Adapting a nanobody to a greasy patch edged with charge

Some binding sites are all grease and some are all charge. This one is a mixture, and that is the problem it poses. Nonpolar side chains from a strand and a helix form a shallow patch, while charged and polar groups sit around and among them. A binder has to cover the greasy part with side chains of the right shape and still offer suitable partners to the polar groups, because burying a charge or a hydrogen-bonding group without a partner is costly.

The target is ColR, a DNA-binding response regulator from Gammaproteobacteria; the chain shown may be one domain of it. The binder is a nanobody, a single antibody domain that makes contact mainly through three loops, CDR1, CDR2 and CDR3. Structures and outcomes alike are computed, not measured: they are a model's predictions of binding, judged from how it rates the interface. Residues are numbered sequentially along each chain, not by an antibody scheme.

Target sequence: MQVADLVYDLDTLEVTREGRMLKLNPVGLKLLAVLMQKSPHVLRREILEEALWGDDCPDSDSLRSHVHQLRQVIDKPFGKPLLQTVHGVGYRLAEGRDGV
Starting nanobody: QVKLEESGGGLVQAGGSLRLSCAASGRTFGILVMGWFRQTPGKERELVAAIITVTGYTHYADSVKGRFTISRDNAKSTVYLQMNSLKPEDTAVYYCAAGYDTNRWDYWGPGTQVTVSS

Structure prediction before any mutation:
Amino acid sequence: MQVADLVYDLDTLEVTREGRMLKLNPVGLKLLAVLMQKSPHVLRREILEEALWGDDCPDSDSLRSHVHQLRQVIDKPFGKPLLQTVHGVGYRLAEGRDGV
Amino acid sequence: QVKLEESGGGLVQAGGSLRLSCAASGRTFGILVMGWFRQTPGKERELVAAIITVTGYTHYADSVKGRFTISRDNAKSTVYLQMNSLKPEDTAVYYCAAGYDTNRWDYWGPGTQVTVSS
């Protein structure tokens, strides 16, 4: 799977960006896989929570915490952010800004 | 923590079909990806097909595209490989594999032999 320069290689299960291998925890990998498959669509919080934990979501801040951790790995070391918050709606993985 | 068992291998004539099954047991909720590899003697294992468990996204090697189909039974943590239009070059030991952690296939089944005669 690929979104811009972010690659999840299913032959090796390696996640790379700009040729740099990224290390993710199991929850981070699930979150990334869901976001990558549905890119560039916005996924609502409840859809992401269901995918990650089913009916057993730990608390209301757990998704936000894991989104933050995922950003630290896939976005913060790089020049262009891919993980976007759509306020009041949810999250998406997409390249670029529409500038507007 | 995860155990994988393959079934459905055997001998088949060229042009025939087989369906492989892989049953996963143990901590199966945490499995991120399941797949099928194959290996012939003297060669490295190659990925045949993979499925991302949470999304159902599928990936195939070019050599099997259009002939093989990976699918998953969500209720049983079972993965299938439907192999159609089999060729002698598909002869190999087929391994079920699962990825639980980043950057590797963590769990492997013992393998099942598929032999395609001409």

In the starting model, CDR2 lies over the greasy patch. The binder's Ile52 packs against the target's Met1, Leu10 and Ala33, Val54 against Val34, and Tyr57 against Met1, Leu10 and Gln37. Thr55 packs on Val34 and Gln37 and hydrogen-bonds to Gln37. In CDR1, Phe29 packs on Trp53, and Leu32 on Leu29 and Lys30. In CDR3, Trp105 packs on Leu13 and hydrogen-bonds to the backbone of Asp11. Each round below changes one or two binder residues in the best design so far, called the reference.

Round 1. What happens with aspartic acid in place of Asn103 and valine in place of Arg104? Both positions are in CDR3. Asn103 lightly touches the target's Thr12, Leu13, Glu14, Val15 and Leu22, and Arg104 grazes Thr12 and Leu13.
Result: predicted binding is weaker, and the reference stays as it was. The model places neither new side chain with confidence, so there are no new contacts to read. One plausible factor is charge, since aspartic acid brings a negative group close to the target's Glu14, but the two mutations are not separated here.

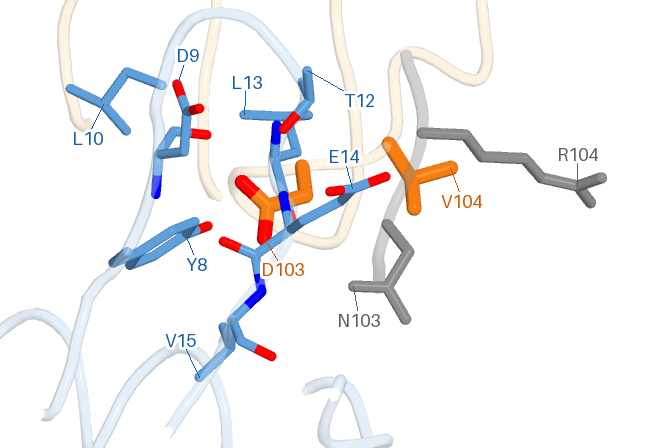
Asn103 to aspartic acid and Arg104 to valine, laid onto the earlier design's pose, near target residues Leu10, Thr12, Leu13, Glu14 and Val15; the old side chains are gray, the new ones orange and the target's residues blue. Throughout, dashed lines are the polar contacts of just the one model drawn; only those that persist from model to model count as bonds in the text.

Round 2. What do arginine in place of Tyr100 and leucine in place of Asn103 do? Tyr100, also in CDR3, only brushes the target's Pro26. Asn103 has the same light contacts as before.
Result: predicted affinity decreases, and the reference is kept. Neither replacement settles into a dependable position. Leucine cannot offer the polar group that asparagine has, which may matter, though the arginine could equally be responsible.

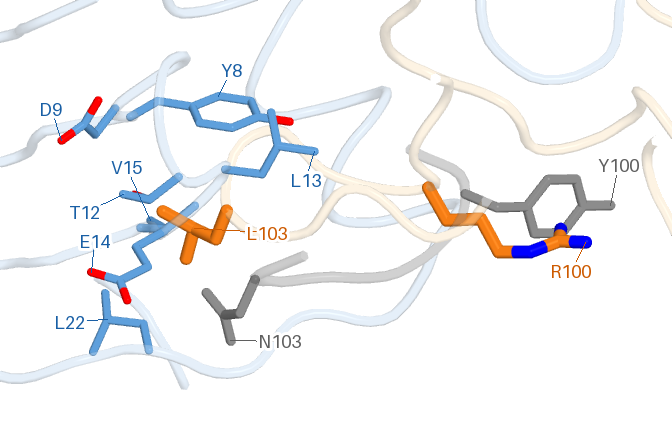
Tyr100 to arginine and Asn103 to leucine, laid onto the earlier design's pose, near target residues Thr12, Leu13, Glu14, Val15 and Leu22.

Round 3. How does the design respond to valine in place of Phe29 and arginine in place of Thr102? Phe29, in CDR1, packs on the target's Trp53, and its backbone hydrogen-bonds to Lys30. Thr102, in CDR3, just reaches Leu29.
Result: the prediction is for weaker binding, so neither mutation is carried forward. The model offers no trustworthy placement for either one. Valine is smaller than phenylalanine and has no ring to set against Trp53, a likely part of the loss, but the arginine was changed at the same time.

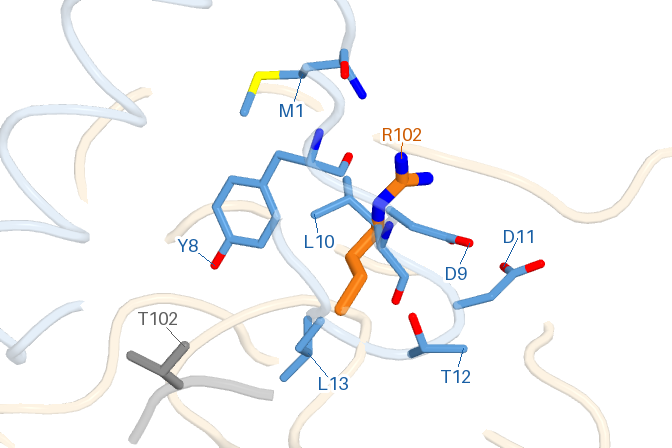
Thr102 to arginine, laid onto the earlier design's pose, near target residues Met1, Tyr8, Leu10, Asp11 and Leu13.

Round 4. What about lysine in place of Phe29? This is the same CDR1 position, with its packing on the target's Trp53 and its backbone hydrogen bond to Lys30.
Result: predicted binding is stronger, and this design becomes the reference. Lys29 forms a salt bridge with the target's Asp56, while the contacts with Trp53 and Lys30 are no longer seen. The attraction between opposite charges probably more than repays the lost aromatic packing.

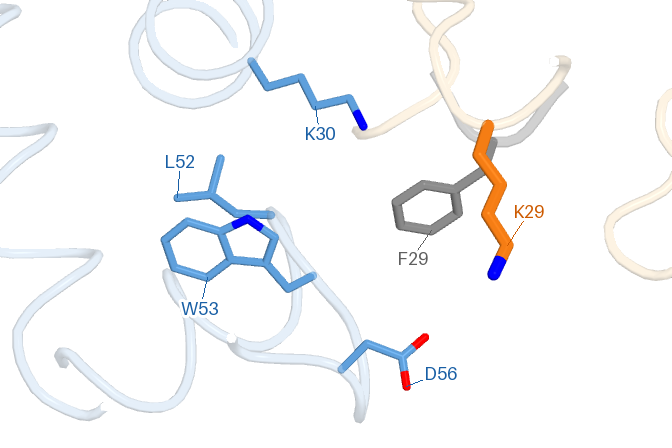
Phe29 to lysine, near target residues Lys30, Leu52, Trp53 and Asp56.

Round 5. What does isoleucine in place of Thr55 change? Thr55 sits in CDR2, over the target's helix. It packs on Ala33, Val34 and Gln37, and hydrogen-bonds to Gln37.
Result: predicted affinity decreases, and Thr55 stays in the reference. Ile55 packs on the same three residues but without the hydrogen bond. Elsewhere, Asn103 gains a hydrogen bond to the backbone of Leu22, while the neighboring Val54 loses its packing on Val34 and Ala51. The likely reason is that isoleucine has no polar group to offer Gln37.

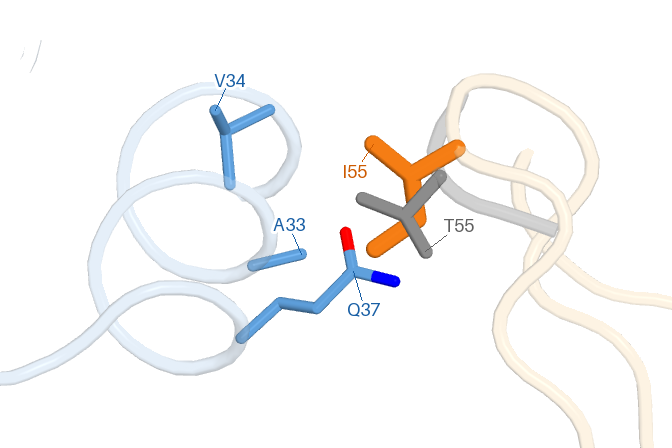
Thr55 to isoleucine, near target residues Ala33, Val34 and Gln37.

Round 6. Does serine in place of Asn103 suit the site? In the current reference, this CDR3 asparagine has slight contact with the target's Thr12, Leu13, Glu14 and Met21.
Result: predicted binding is weaker, and the asparagine remains. No clear position emerges for the serine. It is polar too, but shorter, so it may simply reach less of the target. This time the mutation stands alone, so the loss belongs to it.

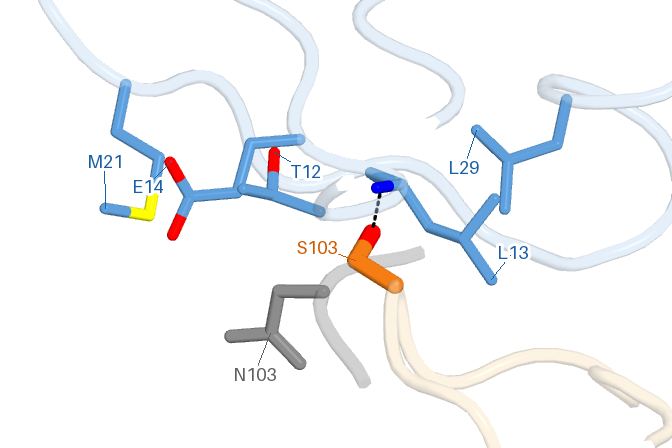
Asn103 to serine, near target residues Thr12, Leu13, Glu14, Met21 and Leu29.

Round 7. What follows from arginine in place of Tyr57? Tyr57, near the end of CDR2, lays its ring against the target's Met1, Leu10 and Gln37.
Result: predicted affinity decreases sharply, and the reference is unchanged. The arginine has no well-defined pose. A charged side chain is a poor replacement for an aromatic ring beside methionine and leucine, which probably accounts for much of the drop.

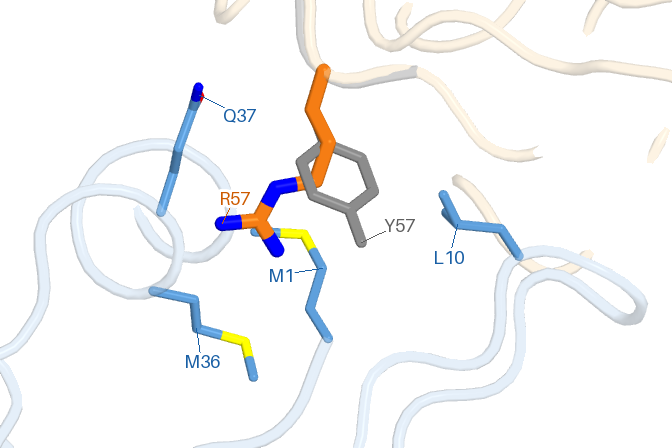
Tyr57 to arginine, laid onto the earlier design's pose, near target residues Met1, Leu10, Met36 and Gln37.

Round 8. Can valine stand in place of Thr102? The CDR3 threonine now packs on the target's Leu24 and Leu29.
Result: predicted binding is weaker, and Thr102 is kept. The model is unsure where the valine goes. The two side chains are nearly the same size, so the missing hydroxyl is the natural suspect, although the contacts listed for Thr102 here are packing only and do not confirm it.

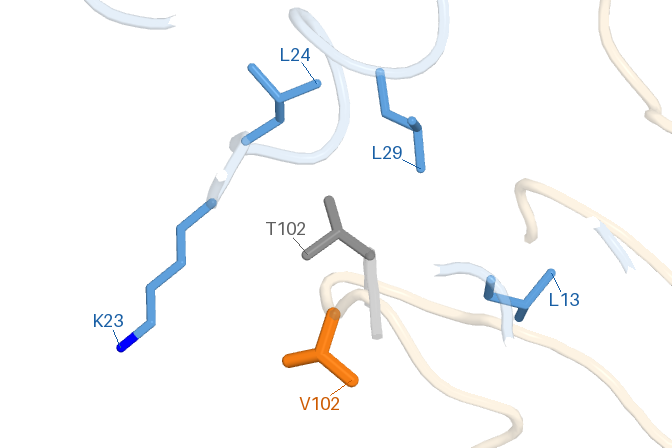
Thr102 to valine, laid onto the earlier design's pose, near target residues Leu13, Lys23, Leu24 and Leu29.

Round 9. What do histidine in place of Val54 and isoleucine in place of Thr55 do together? Both lie in CDR2. Val54 packs on the target's Lys30, Val34 and Ala51; Thr55 packs on Ala33, Val34 and Gln37, and hydrogen-bonds to Gln37.
Result: predicted binding is far stronger, and the pair enters the reference. The side chain of His54 hydrogen-bonds to the backbone of Lys30 and still packs on that residue. Ile55 keeps the packing of Thr55, and its own backbone now hydrogen-bonds to Gln37. Since isoleucine alone weakened the prediction in Round 5, the gain seems to need the histidine, whose polar ring can both pack and hydrogen-bond. Histidine without isoleucine is untested.

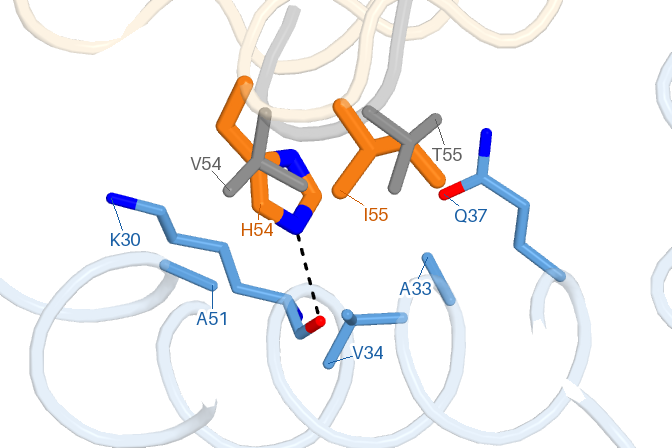
Val54 to histidine and Thr55 to isoleucine, near target residues Lys30, Ala33, Val34, Gln37 and Ala51.

Round 10. What is the effect of isoleucine in place of Tyr57 and serine in place of Asn103? Tyr57 packs on the target's Met1, Leu10 and Gln37. Asn103 now packs on Leu29, and its side chain hydrogen-bonds to the backbone of Leu22.
Result: the predicted affinity falls steeply, and both mutations are dropped. Neither new residue is placed reliably. Isoleucine is greasy but lacks the aromatic ring, and serine is shorter than asparagine; the shares of the two cannot be told apart.

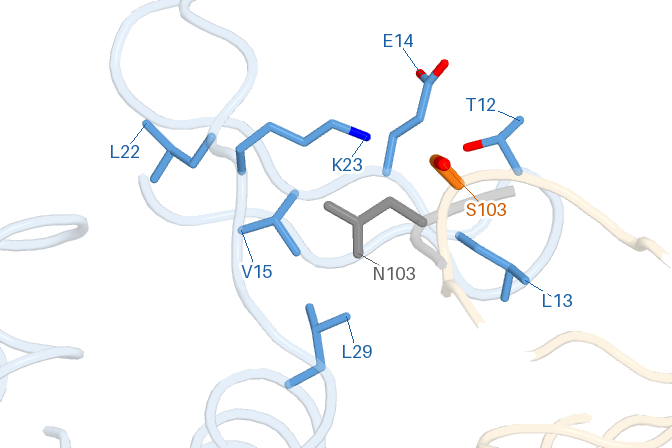
Asn103 to serine, near target residues Thr12, Leu13, Glu14, Val15, Leu22 and Leu29.

Round 11. How does the design fare with valine in place of Gly99 and asparagine in place of Asp101? Both are in CDR3. Gly99 scarcely meets the target's Leu13, and Asp101 packs on Pro26.
Result: predicted binding is stronger, and both mutations join the reference. Val99 packs on Leu13, while Asn101 has no lasting contact. Elsewhere, the salt bridge between Lys29 and Asp56 is listed as regained, Ile52 reaches Tyr8, and His59 hydrogen-bonds to Asp11. Some packing is lost: Leu32 on Leu29, Val33 on Leu13, and Leu47 on Asp11. Valine gives Leu13 a greasy partner that glycine could not, a likely benefit, but the pair was never split.

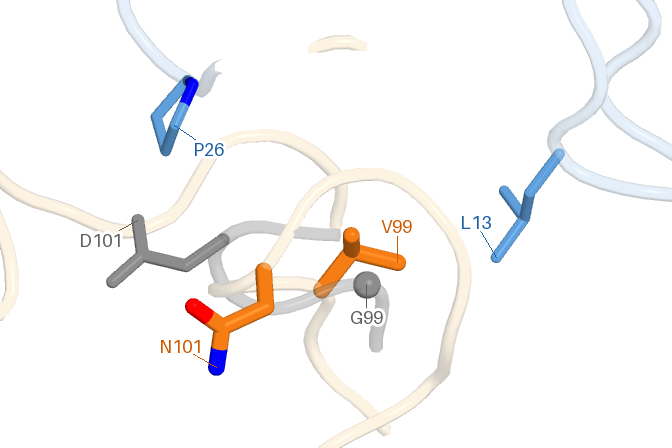
Gly99 to valine and Asp101 to asparagine, near target residues Leu13 and Pro26.

Round 12. What do valine in place of Ile55 and phenylalanine in place of Trp105 bring? Ile55 packs on the target's Met1, Ala33, Val34 and Gln37, with a backbone hydrogen bond to Gln37. Trp105, in CDR3, packs on Leu13.
Result: predicted binding is far weaker, and the reference holds. The model commits to no pose for either residue. Both replacements are smaller than the originals, so lost coverage of the greasy surface is a reasonable guess, with the blame unassigned.

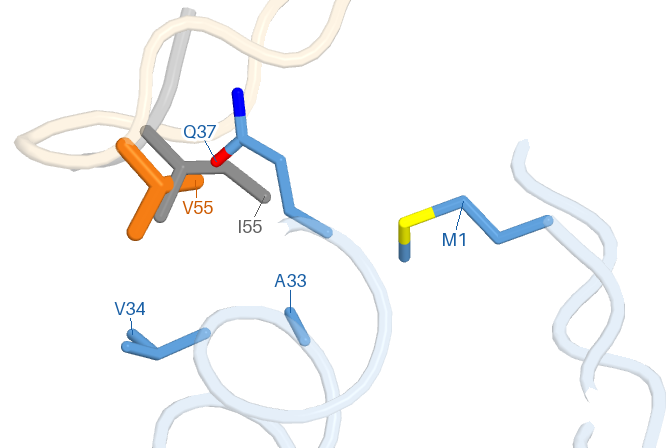
Ile55 to valine, near target residues Met1, Ala33, Val34 and Gln37.

Round 13. What comes of isoleucine in place of Tyr57 and aspartic acid in place of Thr102? Tyr57 packs on the target's Met1 and Leu10. Thr102 packs on Asn25, Pro26 and Leu29, and its side chain hydrogen-bonds to the backbone of Leu24.
Result: predicted affinity drops sharply, and neither mutation is kept. Both new side chains are left without a confident location. The loss of the ring at position 57 is a likely contributor, as before, but the new negative charge at 102 may share in it.

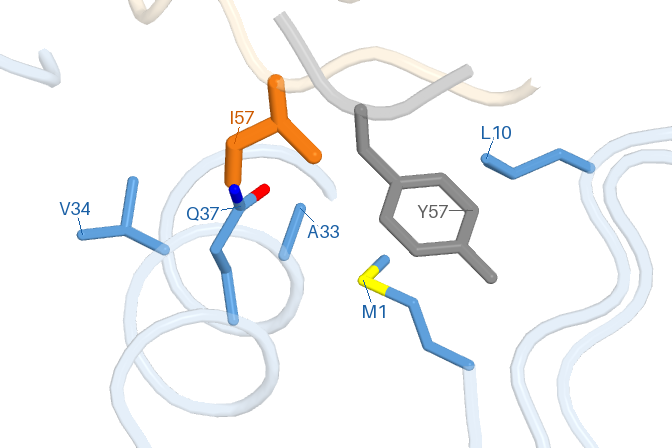
Tyr57 to isoleucine, near target residues Met1, Leu10, Ala33, Val34 and Gln37.

Round 14. Will histidine in place of Trp105 serve? The tryptophan packs on the target's Leu13.
Result: predicted binding is much weaker, and Trp105 stays. The histidine finds no convincing place in the model. It is aromatic, but smaller and more polar than tryptophan, so it probably makes a poorer partner for leucine. Here the mutation is alone, and the loss is its own.

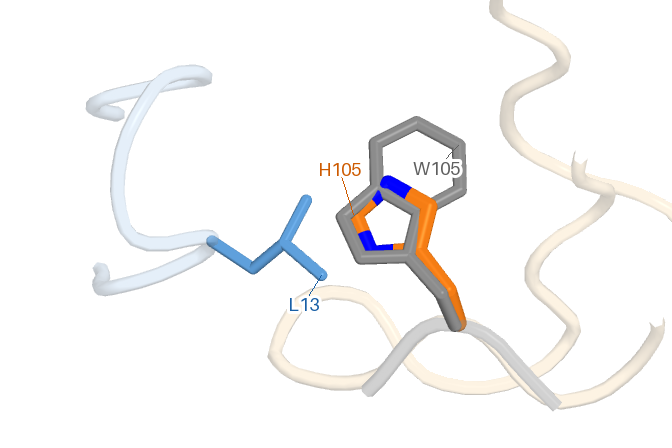
Trp105 to histidine, laid onto the earlier design's pose, near target residue Leu13.

Round 15. What if tyrosine takes the place of Ile55 and leucine the place of Tyr57? Ile55 has its packing on the target's Met1, Ala33, Val34 and Gln37 and its backbone hydrogen bond to Gln37; Tyr57 packs on Met1 and Leu10.
Result: a large decrease in predicted affinity, and the reference stands. Neither residue is modelled with any certainty. The changes put a ring where there was none and remove one where it had packed, so a mismatch of size and shape is likely, at one position or both.

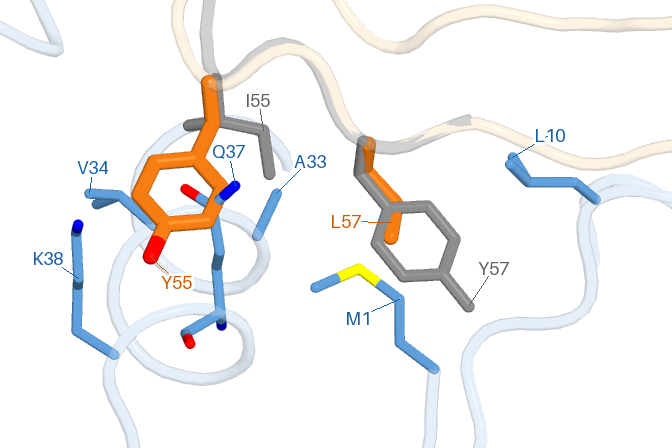
Ile55 to tyrosine and Tyr57 to leucine, laid onto the earlier design's pose, near target residues Met1, Leu10, Ala33, Val34 and Gln37.

Round 16. Is leucine in place of Ile55 an even trade? The isoleucine has the same packing and backbone hydrogen bond as in the previous round.
Result: predicted binding is far weaker, and Ile55 remains. The leucine has no dependable pose, so the contacts do not explain the size of the drop. The two side chains are equally greasy and have the same number of atoms, which suggests that the position of the branch matters.

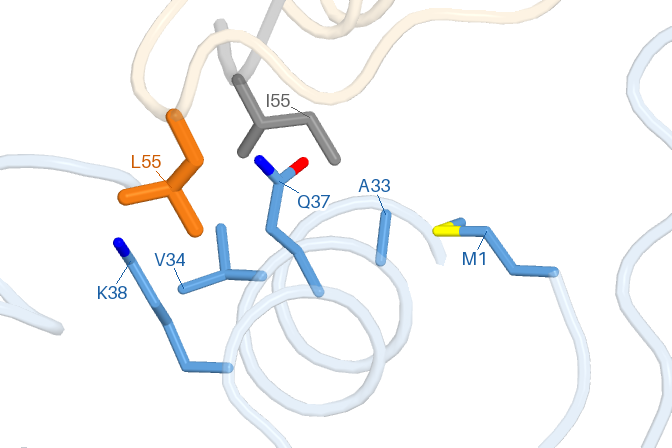
Ile55 to leucine, near target residues Met1, Ala33, Val34 and Gln37.

Round 17. What do tyrosine in place of Lys29 and tyrosine in place of Ile52 do? Lys29 holds its salt bridge with the target's Asp56, and Ile52 packs on Tyr8, Leu10 and Ala33.
Result: predicted affinity decreases sharply, and both mutations are rejected. The model gives no firm position for either tyrosine. One replaces the positive charge facing Asp56 and the other is much bulkier than isoleucine; either could be costly, and the round does not say which.

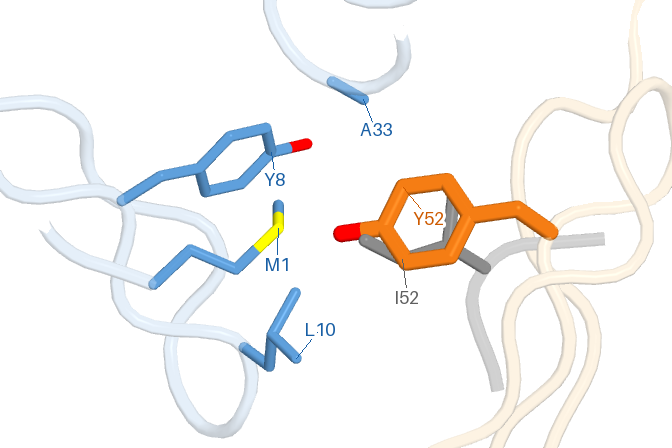
Ile52 to tyrosine, near target residues Met1, Tyr8, Leu10 and Ala33.

The best design is therefore the reference set in Round 11, which carries Lys29, His54, Ile55, Val99 and Asn101. Its predicted binding is far stronger than that of the starting nanobody, and the model is confident of its interface.

Final nanobody: QVKLEESGGGLVQAGGSLRLSCAASGRTKGILVMGWFRQTPGKERELVAAIITHIGYTHYADSVKGRFTISRDNAKSTVYLQMNSLKPEDTAVYYCAAVYNTNRWDYWGPGTQVTVSS

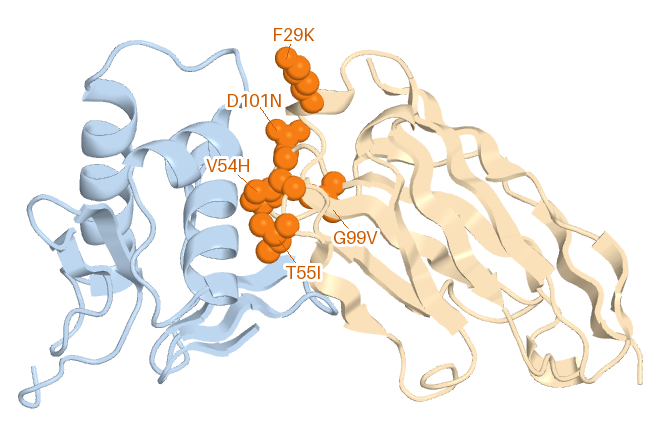
The whole final complex, with the target in pale blue, the binder in pale orange and the side chains that differ from the start as orange spheres.

What does this target want from a binder? The predictions favor a CDR2 that fits the greasy patch closely. Position 57 calls for tyrosine against the target's Met1 and Leu10: arginine alone was far worse, and isoleucine and leucine fared no better, though always with a second mutation. Position 55 favors isoleucine once histidine is at 54. Leucine alone was then far worse, and valine and tyrosine also failed in pairs. At 54, histidine can pack on Lys30 and hydrogen-bond to its backbone, but its support comes only from the pair. Ile52 is worth keeping against Tyr8, Leu10 and Ala33, on thinner evidence.

Around the patch, the predictions favor lysine at 29, facing Asp56. In CDR3 they favor tryptophan at 105 against Leu13, where histidine was far worse. Threonine at 102 and asparagine at 103 also look worth keeping, since even valine and serine, tested singly, weakened the prediction. Valine at 99 seems useful beside Leu13, but it was tested only together with asparagine at 101.

What to avoid is charge against the greasy patch, a smaller or more polar ring in place of Trp105, and the assumption that similar side chains are interchangeable. Isoleucine at 55 carries one more lesson: it weakened the prediction alone and was part of a large gain beside histidine, so a mutation is best judged together with its neighbors.